Student: What surface of the target does this binder cover?

Tutor: The target is a transposase, or possibly one domain of it. The binder covers aromatic and aliphatic side chains on several strands, together with neighboring loops and part of a helix. Every structure and binding effect we discuss is inferred by computation, not observed.

Student: Here is the target sequence: MREWVCGCCGRWRVSVELIHGRYRYRLVRRYPARFGGGKDVLGEVGTVAELEELLRRLTPLTLADLYEAA

And here is the starting minibinder, 76 residues long: GEEEDLSFAEAYRVRRIITLVFYEFGGDPNEPKIFKKKEVEKILKKIEKILKRYGKEKLFKIAKKRVEKIIKKNNN

The predicted pose of the binder on its target:
Amino acid sequence: MREWVCGCCGRWRVSVELIHGRYRYRLVRRYPARFGGGKDVLGEVGTVAELEELLRRLTPLTLADLYEAA
Amino acid sequence: GEEEDLSFAEAYRVRRIITLVFYEFGGDPNEPKIFKKKEVEKILKKIEKILKRYGKEKLFKIAKKRVEKIIKKNNN
Repeated sequence: MREWVCGCCGRWRVSVELIHGRYRYRLVRRYPARFGGGKDVLGEVGTVAELEELLRRLTPLTLADLYEAA
Repeated sequence: GEEEDLSFAEAYRVRRIITLVFYEFGGDPNEPKIFKKKEVEKILKKIEKILKRYGKEKLFKIAKKRVEKIIKKNNN
């Protein structure tokens, strides 16, 4: 599984999940443990174009703003 | 891990775009999968379109070379 994070605050994450035999991109917003440690799945899409649109619509990010999580 | 002929940021952008597009076609660049010739063509076309959208189409020659290297490695 691969995950990318925003370089600004780490709040937005994109993960690649294998679901029903296909890789899907999930856009996730994460909360620090002091707020209960929850996460919101903001969207789940199957193409890079859809991922770009999801980022444009819901975040200030583009693909250029994502970095591999280490 | 930085590309020898690219700035760090450019090398990272190319690698990220390739990885994301490979997942769309059912592959991970670091795991063996044999793509059909038509699938490779679609992968390259999508990478080119993305690079054009970000004003980075001059990076496509390098992206293509890297994709071809990965495909050749996977066929082996």

What happens with glutamate in place of the binder's Arg13 and tyrosine in place of Glu24?

Tutor: The variant ranks far lower than the start, and it has no reliable predicted placement. Binder Arg13 only grazes target Ala64, whereas Glu24 rests against target Thr47 and hydrogen-bonds to the backbone of Val48. A bulky ring may not fit there, but either substitution could be responsible.

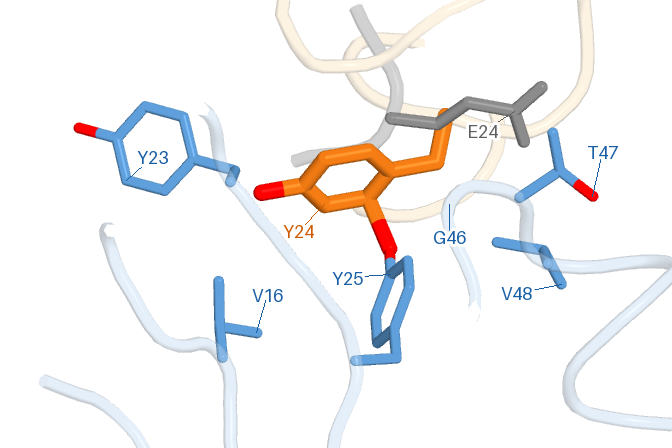
Tyrosine in place of Glu24 near target Tyr25, Thr47 and Val48, with the old side chain gray, the new one orange and target residues blue. Throughout, dashed lines are the polar contacts of just the one model drawn; the discussion ignores those that don't recur across predictions.

Student: What about lysine in place of Asn75?

Tutor: It ranks about level with the start, which remains the working design. Neither side chain makes lasting contact with the target from this position on the binder's third helix.

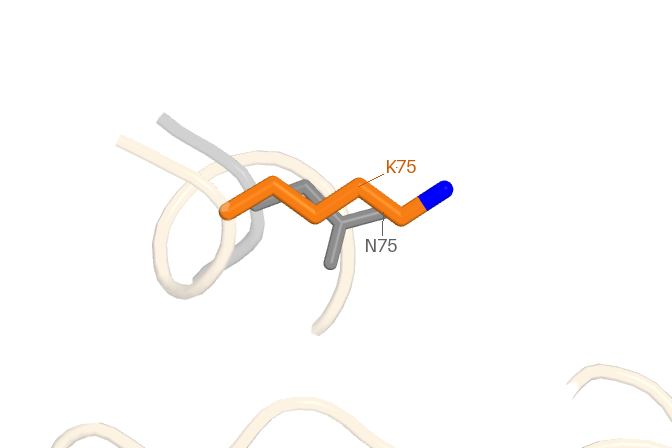
Lysine in place of Asn75, with no target residue close enough to draw.

Student: And isoleucine in place of the binder's Tyr23?

Tutor: That is disfavored by the calculation. From the first helix, the tyrosine lies against target Arg2, Trp4, Val16, Tyr23 and Tyr25, and with isoleucine the binding mode becomes uncertain. A smaller, branched side chain probably cannot cover this broad, largely aromatic patch.

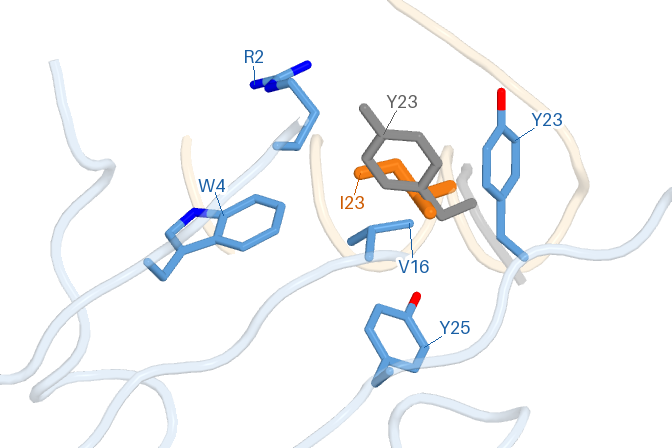
Isoleucine in place of binder Tyr23, beside target Trp4, Val16, Tyr23 and Tyr25.

Student: How about valine in place of Leu20, with glutamate in place of Gly26?

Tutor: The pair scores far below the working design and yields no dependable complex. Binder Leu20 nestles against target Trp4, Tyr25 and Leu63, while Gly26, in a loop, just brushes target Tyr23. Valine may be too short for that hydrophobic patch, or the loop may need glycine's flexibility.

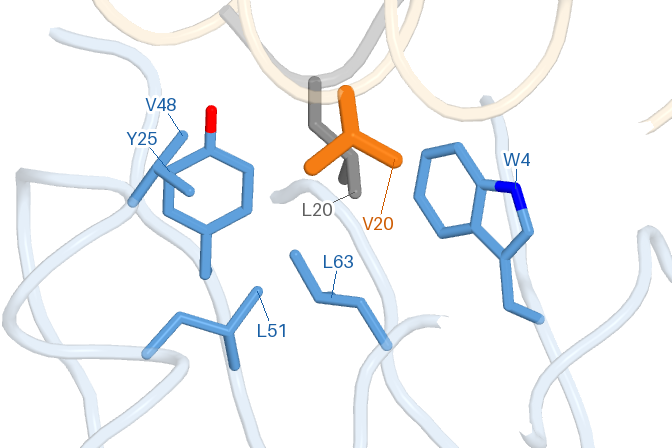
Valine in place of Leu20, among target Trp4, Tyr25 and Leu63.

Student: What follows from asparagine in place of Glu24 and tyrosine in place of Ile50?

Tutor: They are computed to be strongly unfavorable, and the binder's position is unresolved. Both original residues touch target Val48, with Ile50 doing so from the second helix. Asparagine might fall short of the backbone hydrogen bond, and tyrosine might crowd the site.

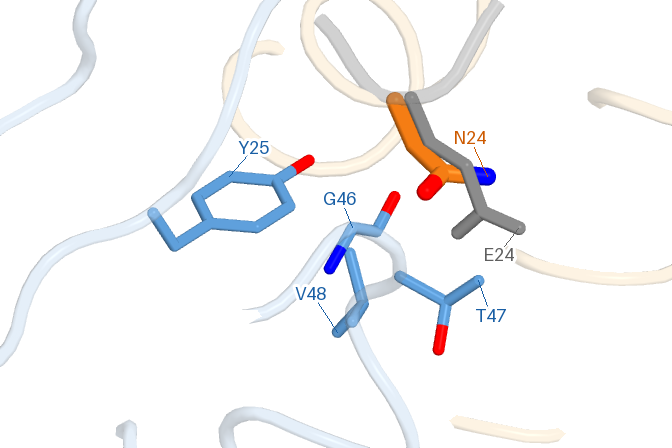
Asparagine in place of Glu24, overlaid on the earlier pose near target Thr47 and Val48.

Student: What about serine in place of Arg13 and alanine in place of Arg16?

Tutor: This variant ranks higher and becomes the working design. Ser13 gains a hydrogen bond to the backbone of target Ala64, although Ala16 gives up arginine's bonds to the backbone of target Leu63, Ala64 and Leu66. Binder Ile17 now meets target Leu63 and binder Lys56 meets Ala64, while Ile50 leaves target Val48. Smaller side chains may let the first helix settle differently against the target loop.

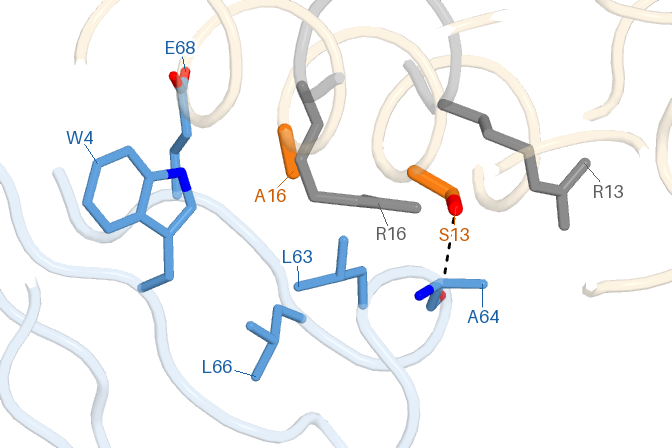
Serine in place of Arg13 and alanine in place of Arg16, near target Leu63, Ala64 and Leu66.

Student: And arginine in place of Ser13, with leucine in place of Ala16?

Tutor: The ranking is essentially unchanged, so Ser13 and Ala16 stay. Arg13 touches target Ala64 without serine's hydrogen bond, while Leu16 adds packing against target Trp4 and Leu63. Nearby contacts shift too, and the gains and losses may cancel. Small side chains are evidently not the only option here.

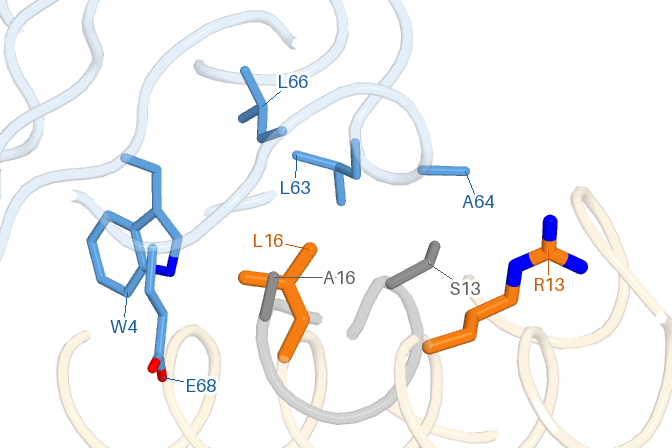
Arginine in place of Ser13 and leucine in place of Ala16, near target Trp4, Leu63 and Ala64.

Student: How does tyrosine in place of Thr19 fare, with tryptophan in place of Pro29?

Tutor: That variant is predicted to bind much more weakly, with no trustworthy pose. Binder Thr19 sits against target Trp4 and hydrogen-bonds to target Glu68, where tyrosine may be too large. Pro29 has no stable target contact, but replacing it could disturb the binder's loop.

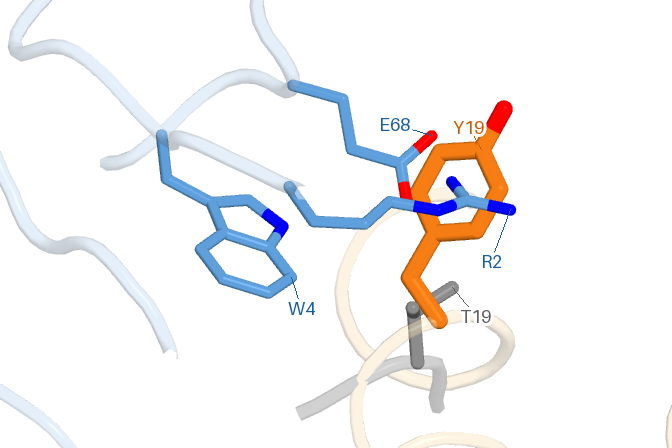
Tyrosine in place of Thr19, overlaid on the earlier pose near target Arg2, Trp4 and Glu68.

Student: What about glutamine in place of both Tyr12 and Glu24?

Tutor: The pair is favored by the calculation and is carried forward. Gln12 still touches target Tyr67. Gln24 keeps glutamate's contacts and adds packing against target Tyr25. Binder Arg15 and Thr19 also gain contact with target Glu68, and Thr19 hydrogen-bonds to Trp4. A neutral amide with glutamate's reach may be easier to bury, though neither substitution is tested alone.

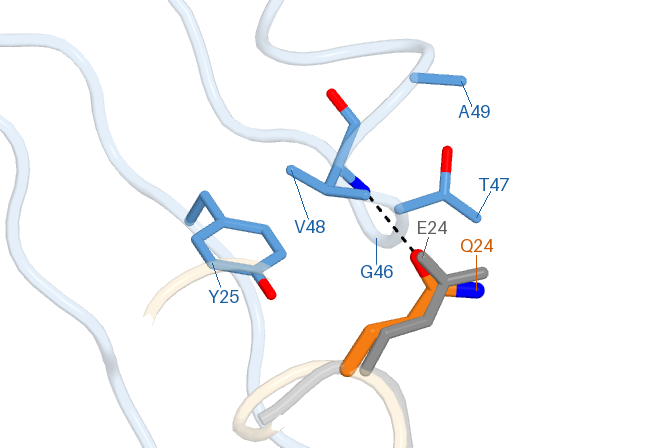
Glutamine in place of Glu24, beside target Tyr25, Thr47 and Val48.

Student: And valine in place of Ile71?

Tutor: It ranks lower, so isoleucine stays. Neither residue, on the third helix, steadily touches the target, and binder Ala16 even gains a backbone hydrogen bond to target Trp4. The contacts do not explain this result.

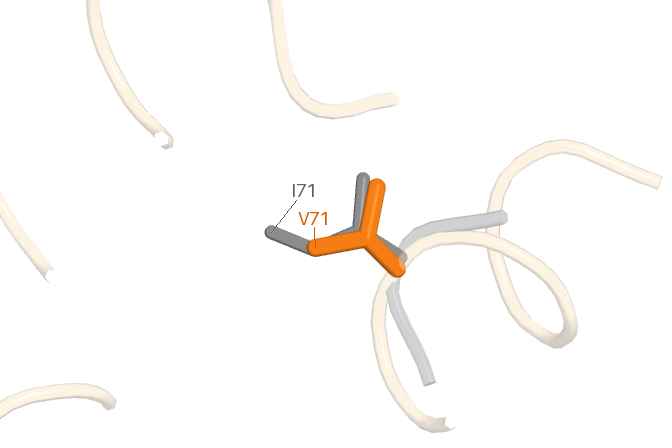
Valine in place of Ile71, with the old binder overlaid on the new pose and no target residue near enough to draw.

Student: What comes of valine in place of Ile47 and phenylalanine in place of Leu51?

Tutor: They score about even with the working design and are not kept. These second-helix positions lose their packing against target Val48 and a faint touch on Ala64. Binder Thr19 also loses some contacts, while Tyr54 regains target Leu63. This region seems to tolerate some hydrophobic exchanges.

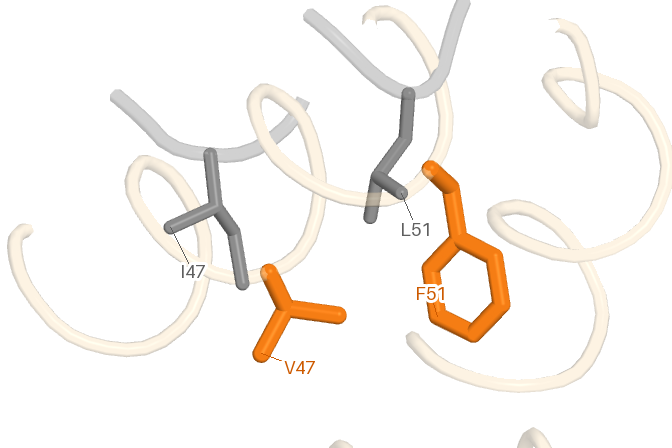
Valine in place of Ile47 and phenylalanine in place of Leu51, with the old binder overlaid on the new pose and no target residue within drawing range.

Student: How about phenylalanine in place of Gln24?

Tutor: It is strongly disfavored by the calculation, and no convincing complex emerges. Phenylalanine's side chain cannot hydrogen-bond to the backbone of target Val48, and it may crowd Tyr25 and Thr47. This single substitution suggests that the earlier tyrosine here also fits poorly.

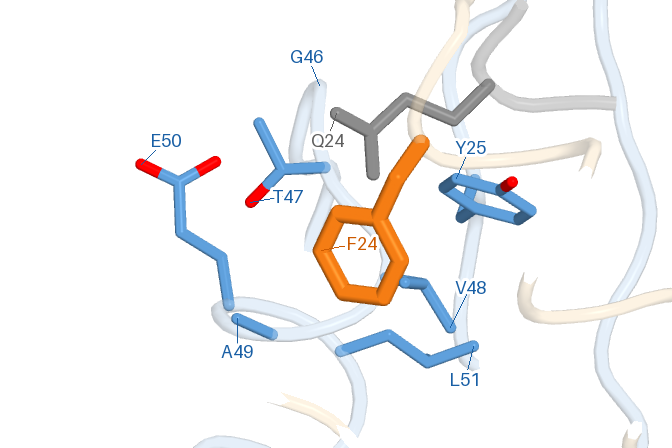
Phenylalanine in place of Gln24, overlaid on the earlier pose near target Tyr25, Thr47 and Val48.

Student: And glycine in place of both Ile17 and Leu51?

Tutor: The variant ranks far lower and cannot be placed reliably. In the working design, Ile17 now lacks a steady target contact and Leu51 only skims target Ala64, so lost contacts explain little. Glycines may instead destabilize the binder's helices and their packing.

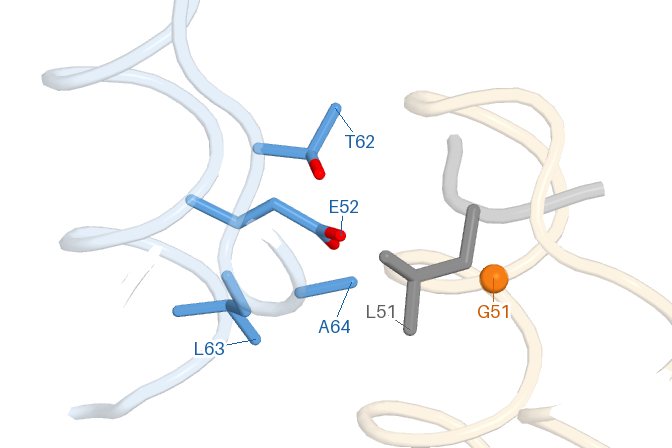
Glycine in place of Leu51, overlaid on the earlier pose near target Leu63 and Ala64.

Student: What about isoleucine in place of both the binder's Tyr23 and Gln24?

Tutor: This scores far below the working design, leaving the binding mode unclear. It removes the ring that covers target Trp4 and Tyr25 and the amide that bonds to the backbone of Val48. Isoleucine at position 23 is already unfavorable alone in the starting design, and the second substitution plausibly adds to the cost.

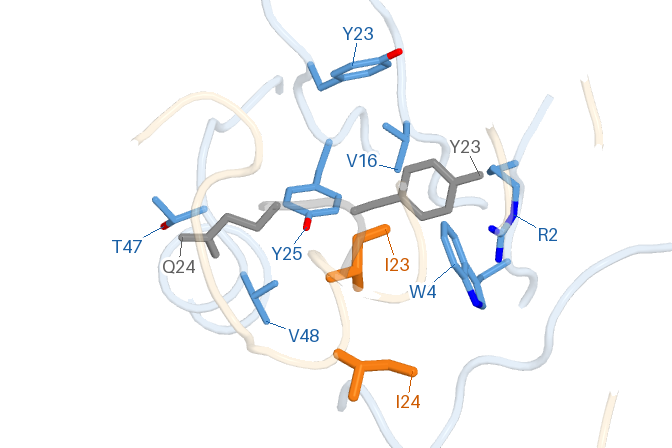
Isoleucine in place of binder Tyr23 and Gln24, near target Trp4, Tyr25, Thr47 and Val48.

Student: What happens with valine in place of Gly26 and asparagine in place of Ile47?

Tutor: Binding is predicted to be much weaker, with no well-defined pose. Asparagine puts a polar group where Ile47 meets hydrophobic target Val48, and valine may strain the binder loop near target Tyr23. Both variants that replace Gly26 fare badly, but neither isolates it.

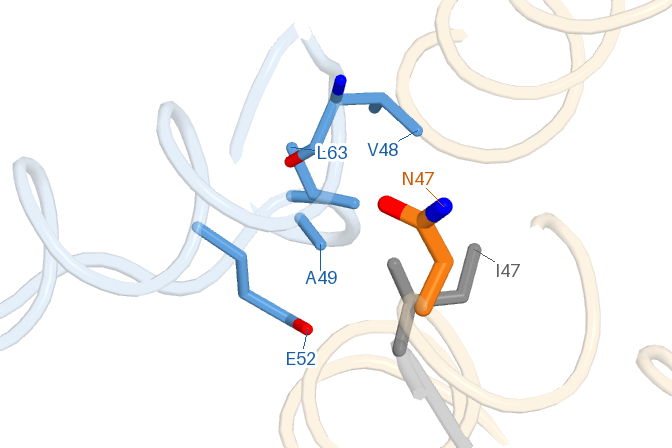
Asparagine in place of Ile47, overlaid on the earlier pose near target Val48, Ala49, Glu52 and Leu63.

Student: And leucine in place of the binder's Glu68?

Tutor: That scores above the working design and replaces it. Neither side chain has a persistent target contact from the third helix, so the interface offers no explanation. An effect on the binder's own fold is possible.

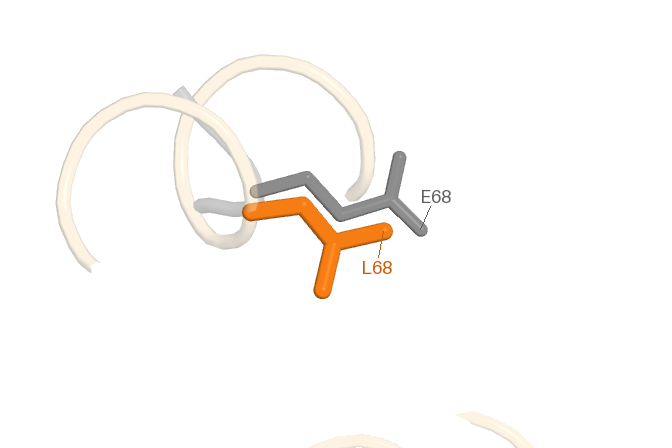
Leucine in place of binder Glu68, with no target residue close enough to show.

Student: How about lysine in place of Arg15 and glutamate in place of Thr19?

Tutor: The pair is computed to be roughly neutral and is not adopted. Lys15 forms a salt bridge with target Glu68, and Glu19 forms one with target Arg2 while still contacting Trp4. However, threonine's hydrogen bond to target Glu68 gives way to two neighboring negative charges, which may offset the gains.

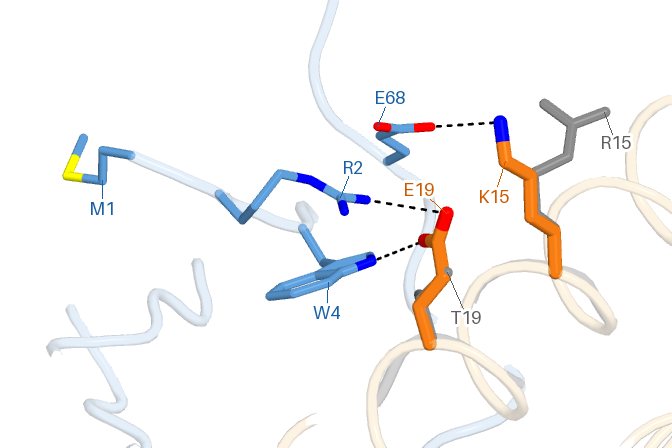
Lysine in place of Arg15 and glutamate in place of Thr19, near target Arg2, Trp4 and Glu68.

Student: Which design ranks highest overall?

Tutor: The one carrying Gln12, Ser13, Ala16, Gln24 and Leu68. It ranks far higher than the start, and its interface is predicted with confidence.

Its sequence is: GEEEDLSFAEAQSVRAIITLVFYQFGGDPNEPKIFKKKEVEKILKKIEKILKRYGKEKLFKIAKKRVLKIIKKNNN

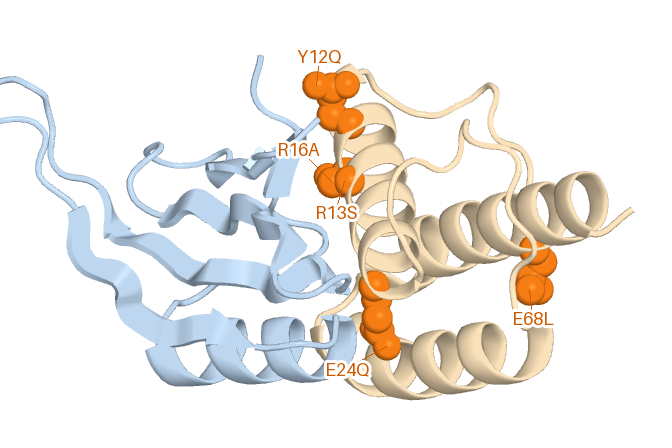
The whole final complex, with the target pale blue, the binder pale orange and side chains that differ from the start as orange spheres.

Student: What does this target want from a binder?

Tutor: The predictions favor a first helix that covers target Trp4 and Tyr25, using a hydrogen-bonding residue of modest size at binder position 19, leucine at 20 and an aromatic ring at 23. At 24 they favor a long polar side chain, such as glutamine, that reaches the backbone of target Val48. Positions 13 and 16 are more permissive, accepting serine with alanine or arginine with leucine.

Alongside, binder Ile47 supplies hydrophobic contact with target Val48 and Leu63, Ile50 and Tyr54 lean on target Arg56, and binder Lys56 pairs with target Asp65. Away from the interface, the calculation prefers the binder's Leu68 and Ile71.

The clearest things to avoid are isoleucine at 23 and an aromatic ring at 24. With less certainty, because the substitutions come in pairs, the predictions also discourage a large ring at 19, shorter side chains at 20 or 24, a polar residue at 47, glycines within the helices and replacing Gly26.